Fitting a minibinder to an ArsR-type helix-turn-helix protein

A binder for this site must cover aromatic and aliphatic side chains spread over several helices, while accommodating the arginines among them and the polar backbone of the adjoining loops. The target is an HTH ArsR-type domain-containing protein from Actinomycetes, and the binder is a helical minibinder of 64 residues. All structures and outcomes here are computed predictions, untested by experiment.

Target sequence: MSETSLDRETVEEYARWFRALADPTRIRIMRFLSGRPEPVPVGEIVDHLRLNQSTVSHHLKILHTARFLTRRRAGASIRYAVNPRCVTEFPSAADILVGAPVHSCGEPESS

Starting design: SLMNDRQIDFSLMILKKLSGAIEVMEKQGIDSEALREAKKTFQSFLETLSEEQIEQVIERRLNQ

In silico complex, binder last:
Amino acid sequence: MSETSLDRETVEEYARWFRALADPTRIRIMRFLSGRPEPVPVGEIVDHLRLNQSTVSHHLKILHTARFLTRRRAGASIRYAVNPRCVTEFPSAADILVGAPVHSCGEPESS
Amino acid sequence: SLMNDRQIDFSLMILKKLSGAIEVMEKQGIDSEALREAKKTFQSFLETLSEEQIEQVIERRLNQ
């Protein structure tokens, strides 16, 4: 249609979503997990980053809420993986211009 | 620390998406500084690629 379907509020929503990456630690987490074929336990992520657990857990929550990561429970263990649809469904400049939904990067987390 | 092919491909894809988002945001007058910092960070990871890794990336892209 026209530019009227892409408004400032929509672009600001995209900006909030991308800002989930605007932190060196979160980028290191994404880089690490992107190389792993299977979900990774939080303890292993903590060990890799060499940061305390509370700091890593804080960043994982931000990335998960923004749908860059998926979370799985396996017994007492919580594991994270890059959302497999993040790369394929991550909005391009064209998608942003036409107002594609911000949440299109990956699946909603199951309860 | 050496990045594997999955990490390199992910970083390149994210950089492409960040560049597009920054362009759109700036055309709308929306502050893109945080995204520019994120872009610089992903770029710095790729600057550590070895000559062999760079050659492998180029070869993969030519075969696509």

In the starting design, the binder's opening loop and first helix run from target Arg31 and Gly35, past Val87 and Phe90, to Phe18 and Val11. Its second helix lies against target Phe18, Leu21 and Ile27. Each round alters the baseline, meaning the best design so far, and is judged against it. A substitution is carried forward only if its variant becomes the baseline.

The first round examines tyrosine in place of Ala38 and glutamine in place of Phe45, both on the binder's second helix. Predicted binding is diminished. Ala38 rests against target Leu21, and Phe45 against target Ile27 and Arg31, whereas the variant cannot be placed reliably. Crowding by tyrosine or loss of the phenyl ring could each be responsible.

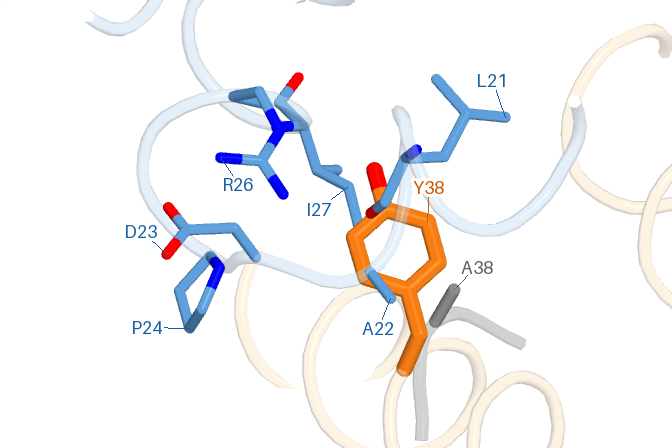
Tyrosine in place of Ala38, overlaid on the baseline pose near target Leu21, Ala22 and Ile27, with the old side chain gray, the new one orange and target residues blue. Each close-up shows one of several predicted models, with close polar atoms joined by dashes; the discussion ignores those that don't recur across predictions.

Given isoleucine in place of Phe10 and valine in place of Gly20, the model expects weaker binding. On the first helix, Phe10 spans target Met30, Ser34 and Val87, while Gly20 only grazes target Ala93. No dependable arrangement emerges for the variant. Isoleucine may lack the ring's reach, but its effect cannot be separated from that of valine.

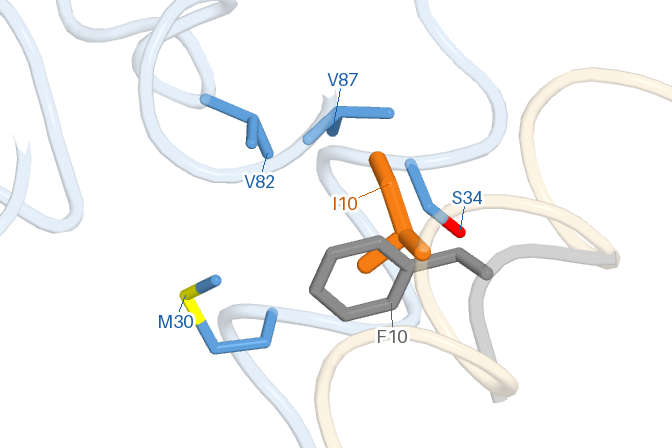
Isoleucine in place of Phe10, beside target Met30, Ser34 and Val87.

With serine in place of Met3 and phenylalanine in place of Lys17, the binder is predicted to rank below the baseline. Met3, in the opening loop, touches target Arg31, and Lys17, on the first helix, hydrogen-bonds to the backbone of target Phe90. Serine offers less packing surface and a phenyl ring cannot donate that bond, though the variant's placement is too uncertain to show what happens.

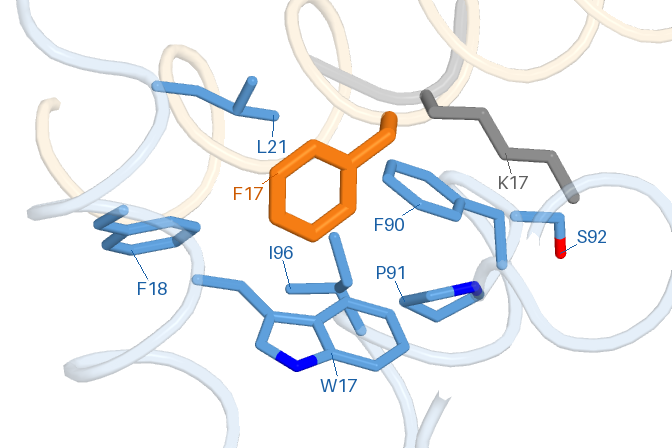
Phenylalanine in place of Lys17, near target Phe18, Phe90 and Pro91.

Next, arginine in place of Phe45 is examined alone. It lowers predicted binding. The ring's contacts with target Ile27 and Arg31 give way to an ill-defined complex, plausibly because a positive charge suits neither an aliphatic neighbor nor another arginine.

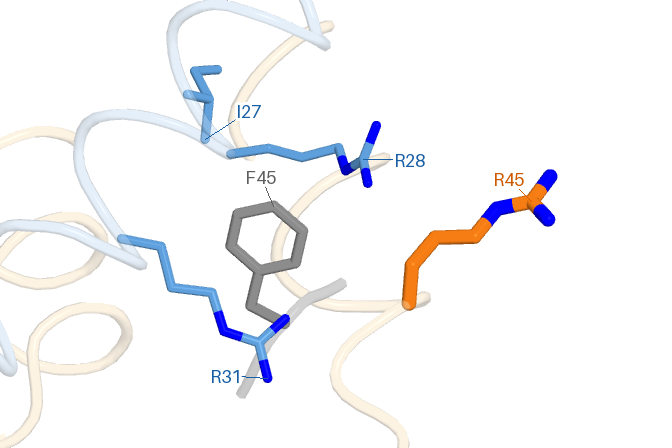
Arginine in place of Phe45, overlaid on the baseline pose beside target Ile27, Arg28 and Arg31.

Given isoleucine in place of Val24, binding is expected to decline. Val24, late in the first helix, meets target Ile96 and Leu97. Isoleucine preserves that apolar chemistry and adds only a methylene group, yet the model loses confidence in where the binder sits. The contacts do not explain this result.

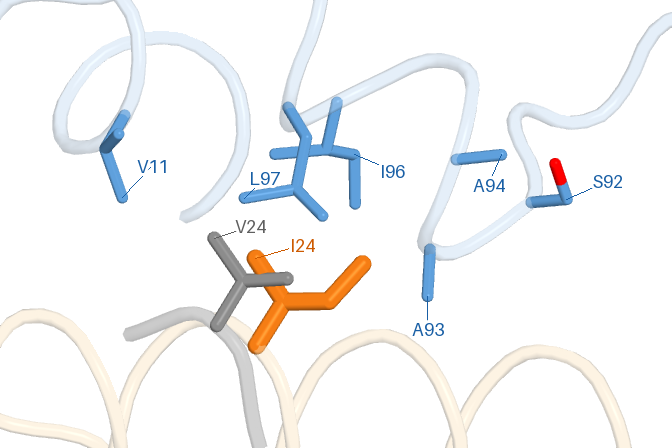
Isoleucine in place of Val24, overlaid on the baseline pose near target Ala93, Ile96 and Leu97.

With lysine in place of Ile30 and leucine in place of Phe42, the design falls below the baseline in predicted binding. Ile30, in the loop after the first helix, lies against target Arg8, Val11 and Glu12, and Phe42, on the second helix, against target Ile27. The new contacts are unresolved. Repulsion by target Arg8 and thinner cover over target Ile27 are both possible causes.

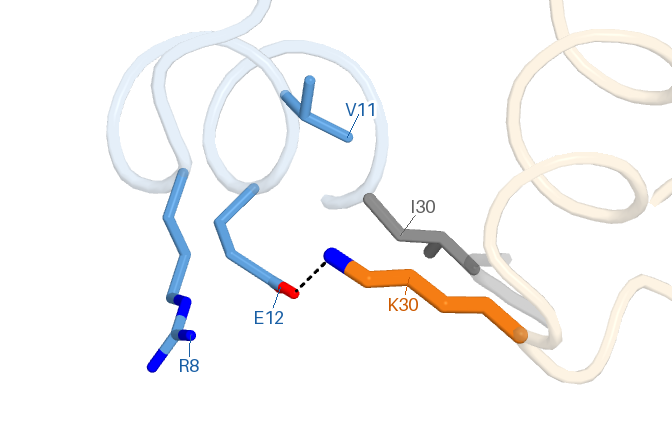
Lysine in place of Ile30, beside target Arg8, Val11 and Glu12.

Here tyrosine in place of Met3 is examined with valine in place of Phe42. Computed binding is diminished. The original side chains meet target Arg31 and Ile27 respectively, and the variant has no trustworthy position. Both rounds that shrink Phe42 fare worse, which suggests that its size matters, but neither isolates it.

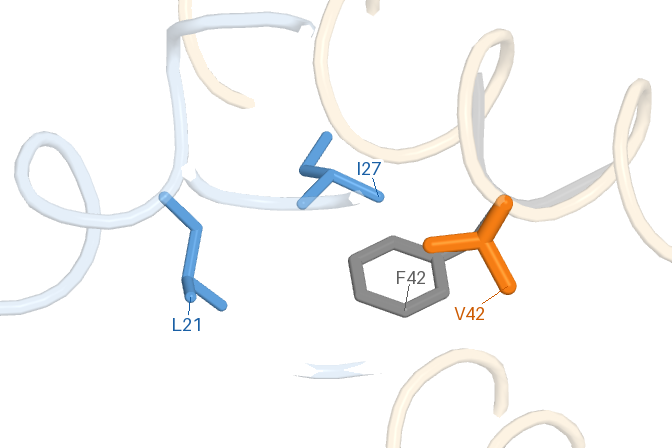
Valine in place of Phe42, overlaid on the baseline pose near target Leu21 and Ile27.

Given lysine in place of Ala38, the model expects poorer binding. The alanine methyl group sits against target Leu21, while the lysine variant finds no clear fit. A long, charged side chain would probably be costly to bury against this apolar surface.

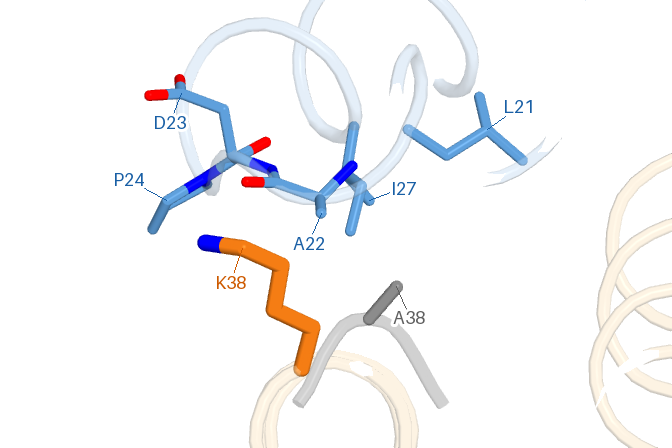
Lysine in place of Ala38, overlaid on the baseline pose near target Leu21, Asp23 and Ile27.

With tyrosine in place of Asn4 and isoleucine in place of Leu18, the binder is modelled as inferior to the baseline. Asn4, in the opening loop, hydrogen-bonds to the backbone of target Gly35, and Leu18, on the first helix, contacts target Phe18. The variant's geometry is uncertain. Loss of the amide may matter, as may moving the aliphatic branch nearer the helix backbone.

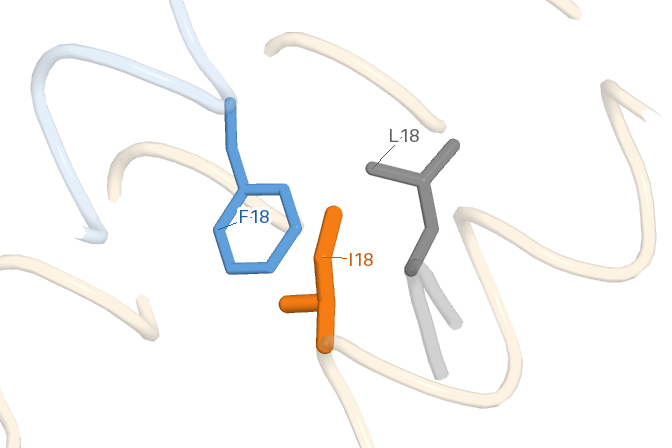
Isoleucine in place of binder Leu18, beside target Phe18.

This round pairs isoleucine in place of Phe10 with tyrosine in place of Gln28. Predicted binding is reduced. Gln28 ends the first helix, touching target Val11 and hydrogen-bonding through its backbone to target Arg8. The variant again resists placement. Losing the Phe10 ring from target Met30, Ser34 and Val87 is the feature shared with the second round, although tyrosine may also contribute.

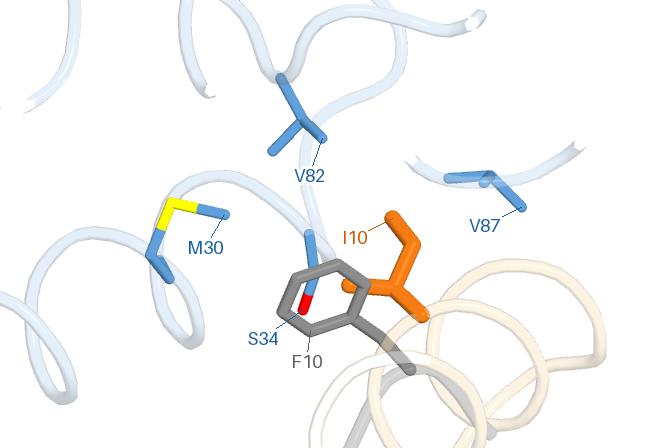
Isoleucine in place of Phe10, with target Met30, Ser34, Val82 and Val87.

Given isoleucine in place of Ala38, the model expects greatly improved binding, and this variant replaces the starting design as the baseline. The binder shifts, and its residue 38 exchanges target Leu21 for Phe18. Binder Glu37 gains a salt bridge to target Arg19, binder Thr41 a hydrogen bond to the backbone of target Phe18, and binder Phe10 a contact with target Arg31. Meanwhile binder Met25 leaves target Val11 and Ala15, and binder Ile30 also leaves Val11. A branched hydrocarbon appears to seat the second helix against the aromatic ring, offering more surface than alanine without the charge of lysine or the bulk and hydroxyl of tyrosine.

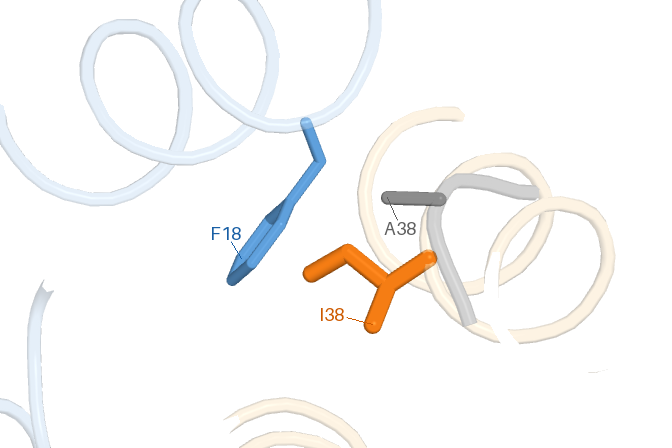
Isoleucine in place of Ala38 beside target Phe18, with the previous binder overlaid on the new pose.

With leucine in place of Phe45, the binder is predicted to rank below the new baseline. Either side chain contacts target Ile27, and binder Ser44 even gains a contact with target Asp23. The contacts therefore leave the decline unexplained, though a preference for the aromatic ring would fit the glutamine and arginine variants too.

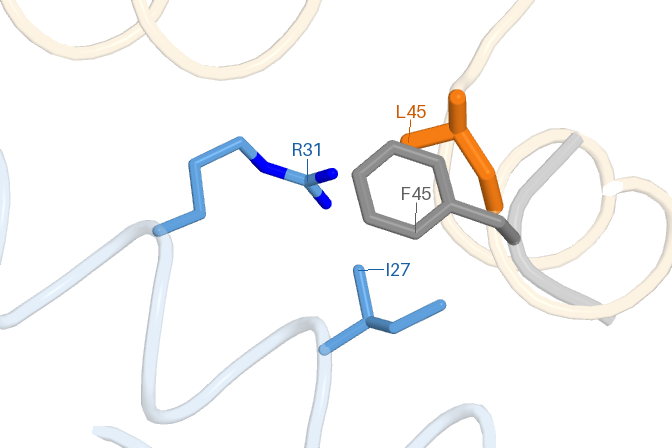
Leucine in place of Phe45, beside target Ile27 and Arg31.

Here alanine in place of Ser44 and serine in place of Thr48 are examined, both late in the second helix. Predicted binding is enhanced, and the pair joins Ile38 in the baseline. Where Ser44 merely brushes target Ile27, Ala44 nestles against target Ala22, Asp23 and Pro24. Ser48 gives up target Arg28 but retains the contacts with target Pro24 and Ile27 and the hydrogen bonding to target Arg31.

On the binder's first helix, Met13 and Leu18 now reach target Phe90, and Ala21 reaches target Ala93, while Gln7 loses its hydrogen bond to the target Arg31 backbone and Phe10 leaves target Val87. Smaller side chains may let the binder settle closer, but neither substitution can be credited alone.

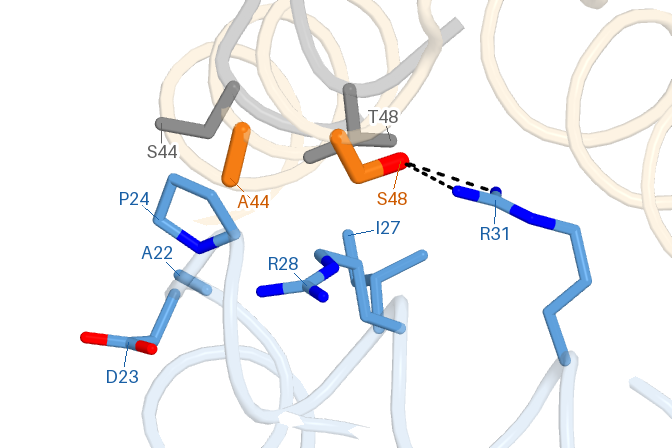
Alanine in place of Ser44 and serine in place of Thr48, near target Ala22, Asp23, Pro24, Ile27 and Arg31.

Given tyrosine in place of Ser11 on the first helix and tryptophan in place of Lys40 on the second, weaker binding is expected. Tyr11 leans on target Arg31, which serine scarcely reaches, while Trp40 trades a glancing contact with target Ala22 for no lasting partner. Binder Gln7 recovers its hydrogen bond and binder Phe45 gains target Leu21, but binder Phe10 loses target Arg31, binder Ala21 loses target Ala93, and binder Ile30 moves from target Leu97 to Leu6. The added bulk seems to redistribute contacts without improving the fit.

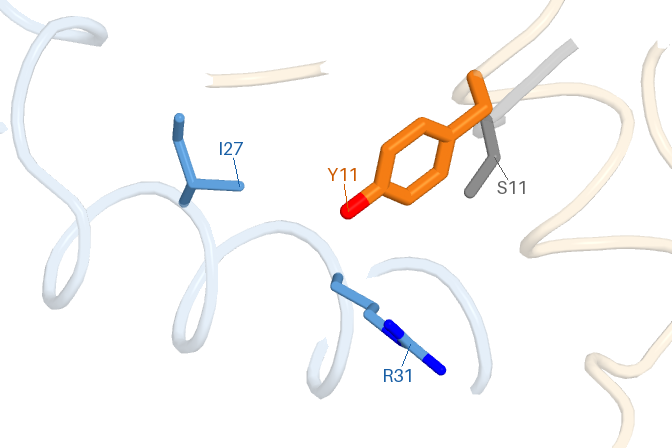
Tyrosine in place of Ser11, beside target Ile27 and Arg31.

With arginine in place of Glu37 and aspartate in place of Thr41, the binder is predicted to rank far below the baseline. Glu37 pairs with target Arg19, and Thr41 lies against target Phe18, Leu21 and Ala22 while hydrogen-bonding to the Phe18 backbone. No credible complex is found for the variant. Either change could be harmful, since arginine would face a like charge and aspartate would bring a carboxylate to a largely apolar patch.

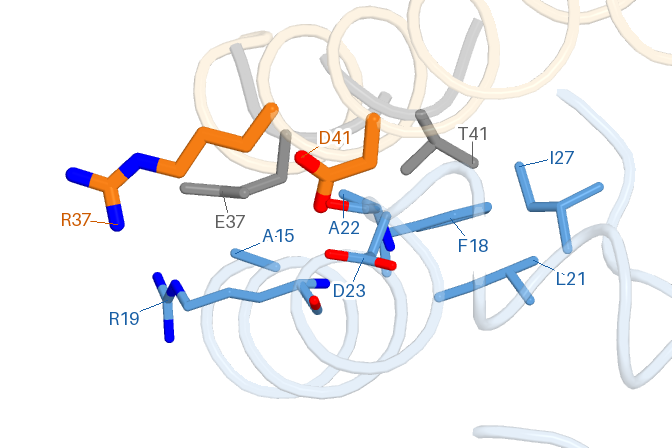
Arginine in place of Glu37 and aspartate in place of Thr41, overlaid on the baseline pose near target Phe18, Arg19, Leu21 and Ala22.

Serine in place of Glu37 is then examined by itself. Modelled binding is diminished. Serine still touches target Ala15, but a hydrogen bond replaces the salt bridge to target Arg19, and binder Ala21 and Ile30 lose target Ala93 and Leu97 respectively. As with arginine here, the result is consistent with a preference for negative charge.

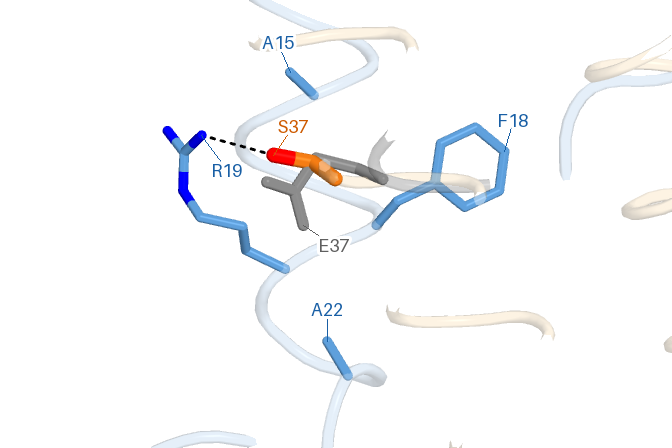
Serine in place of Glu37, beside target Ala15 and Arg19.

Given isoleucine in place of Lys40, the model expects reduced binding. Lysine hardly reaches target Ala22, and isoleucine makes no persistent contact. The losses appear on the binder's first helix, where Met13, Ile14 and Leu18 all part from target Phe90. The effect is probably indirect, and this peripheral position may suit a polar residue better than isoleucine or tryptophan.

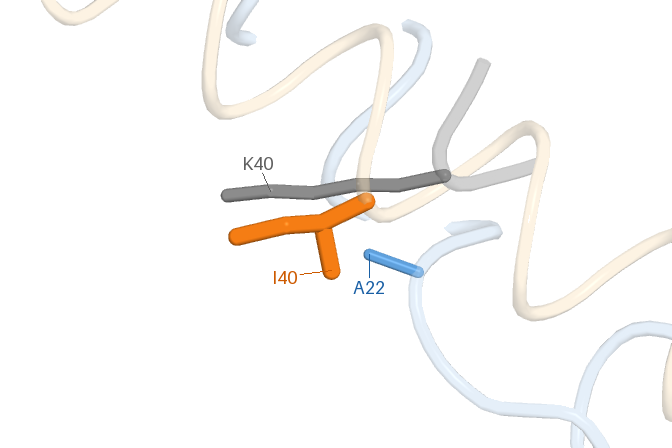
Isoleucine in place of Lys40, near target Ala22.

With histidine in place of Lys17, predicted binding falls far below that of the baseline. Lysine lies along target Phe90 and hydrogen-bonds to its backbone, whereas the histidine variant cannot be positioned with any assurance. A flexible chain ending in a donor can do both jobs, which the shorter, rigid rings of histidine and phenylalanine presumably cannot.

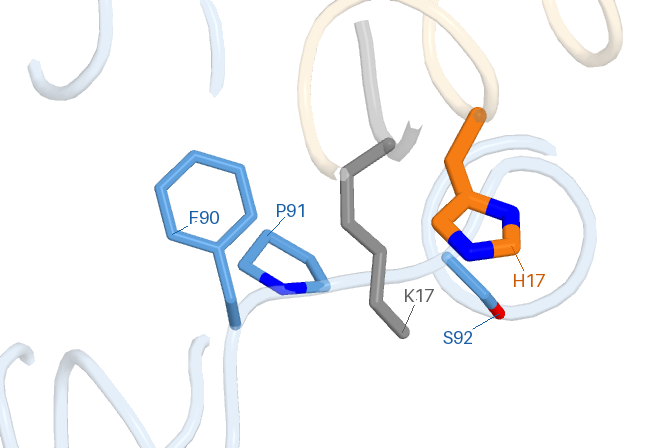
Histidine in place of Lys17, overlaid on the baseline pose beside target Phe90, Pro91 and Ser92.

Here glutamate in place of Leu49 is examined with phenylalanine in place of Gln53. Predicted binding is sharply diminished. Leu49, in the loop after the second helix, rests on target Arg31, which Gln53 on the third helix only skims. Although glutamate could in principle pair with that arginine, no reliable arrangement results. Lost leucine packing or a disturbed binder fold may be responsible, and the two substitutions cannot be disentangled.

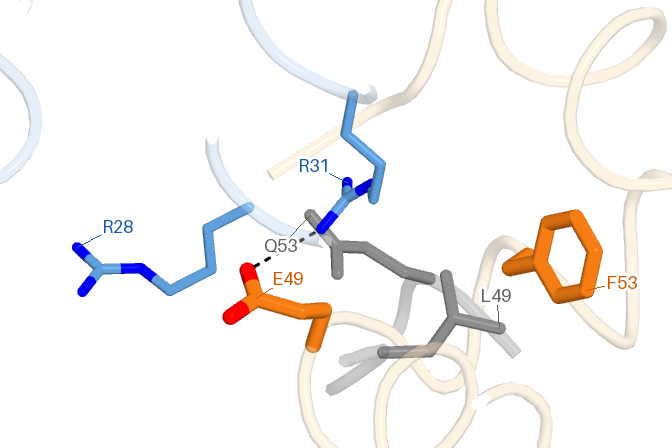
Glutamate in place of Leu49 and phenylalanine in place of Gln53, near target Arg28 and Arg31.

The best design overall carries isoleucine in place of Ala38, alanine in place of Ser44 and serine in place of Thr48. It is predicted to bind far better than the starting design, and its interface is modelled with confidence.

Final design: SLMNDRQIDFSLMILKKLSGAIEVMEKQGIDSEALREIKKTFQAFLESLSEEQIEQVIERRLNQ

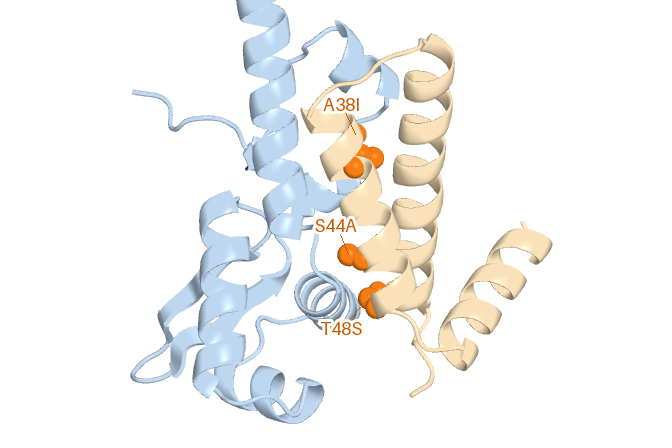
The whole final complex, with the target pale blue, the binder pale orange, and binder Ile38, Ala44 and Ser48 as orange spheres.

The predictions favor a second helix closely matched to the target surface. It carries a branched apolar residue at binder position 38 against target Phe18, a carboxylate at 37 for target Arg19, and threonine at 41 to combine packing with a hydrogen bond to the target backbone. Further along, they favor phenylalanine at 45 over target Ile27, and the small pair Ala44 and Ser48 around target Pro24, with serine preserving the hydrogen bonding to target Arg31.

On the binder's first helix, the predictions favor lysine at 17 for the backbone of target Phe90, apolar neighbors around that ring, and valine over isoleucine at 24. Keeping binder Phe10, Phe42 and Leu49 is also favored, though only on the evidence of paired substitutions. They argue against positive charge at binder positions 38 and 45, rings at 17, removal of the acid at 37, and large hydrophobic side chains at 40, where these find no steady partner on the target.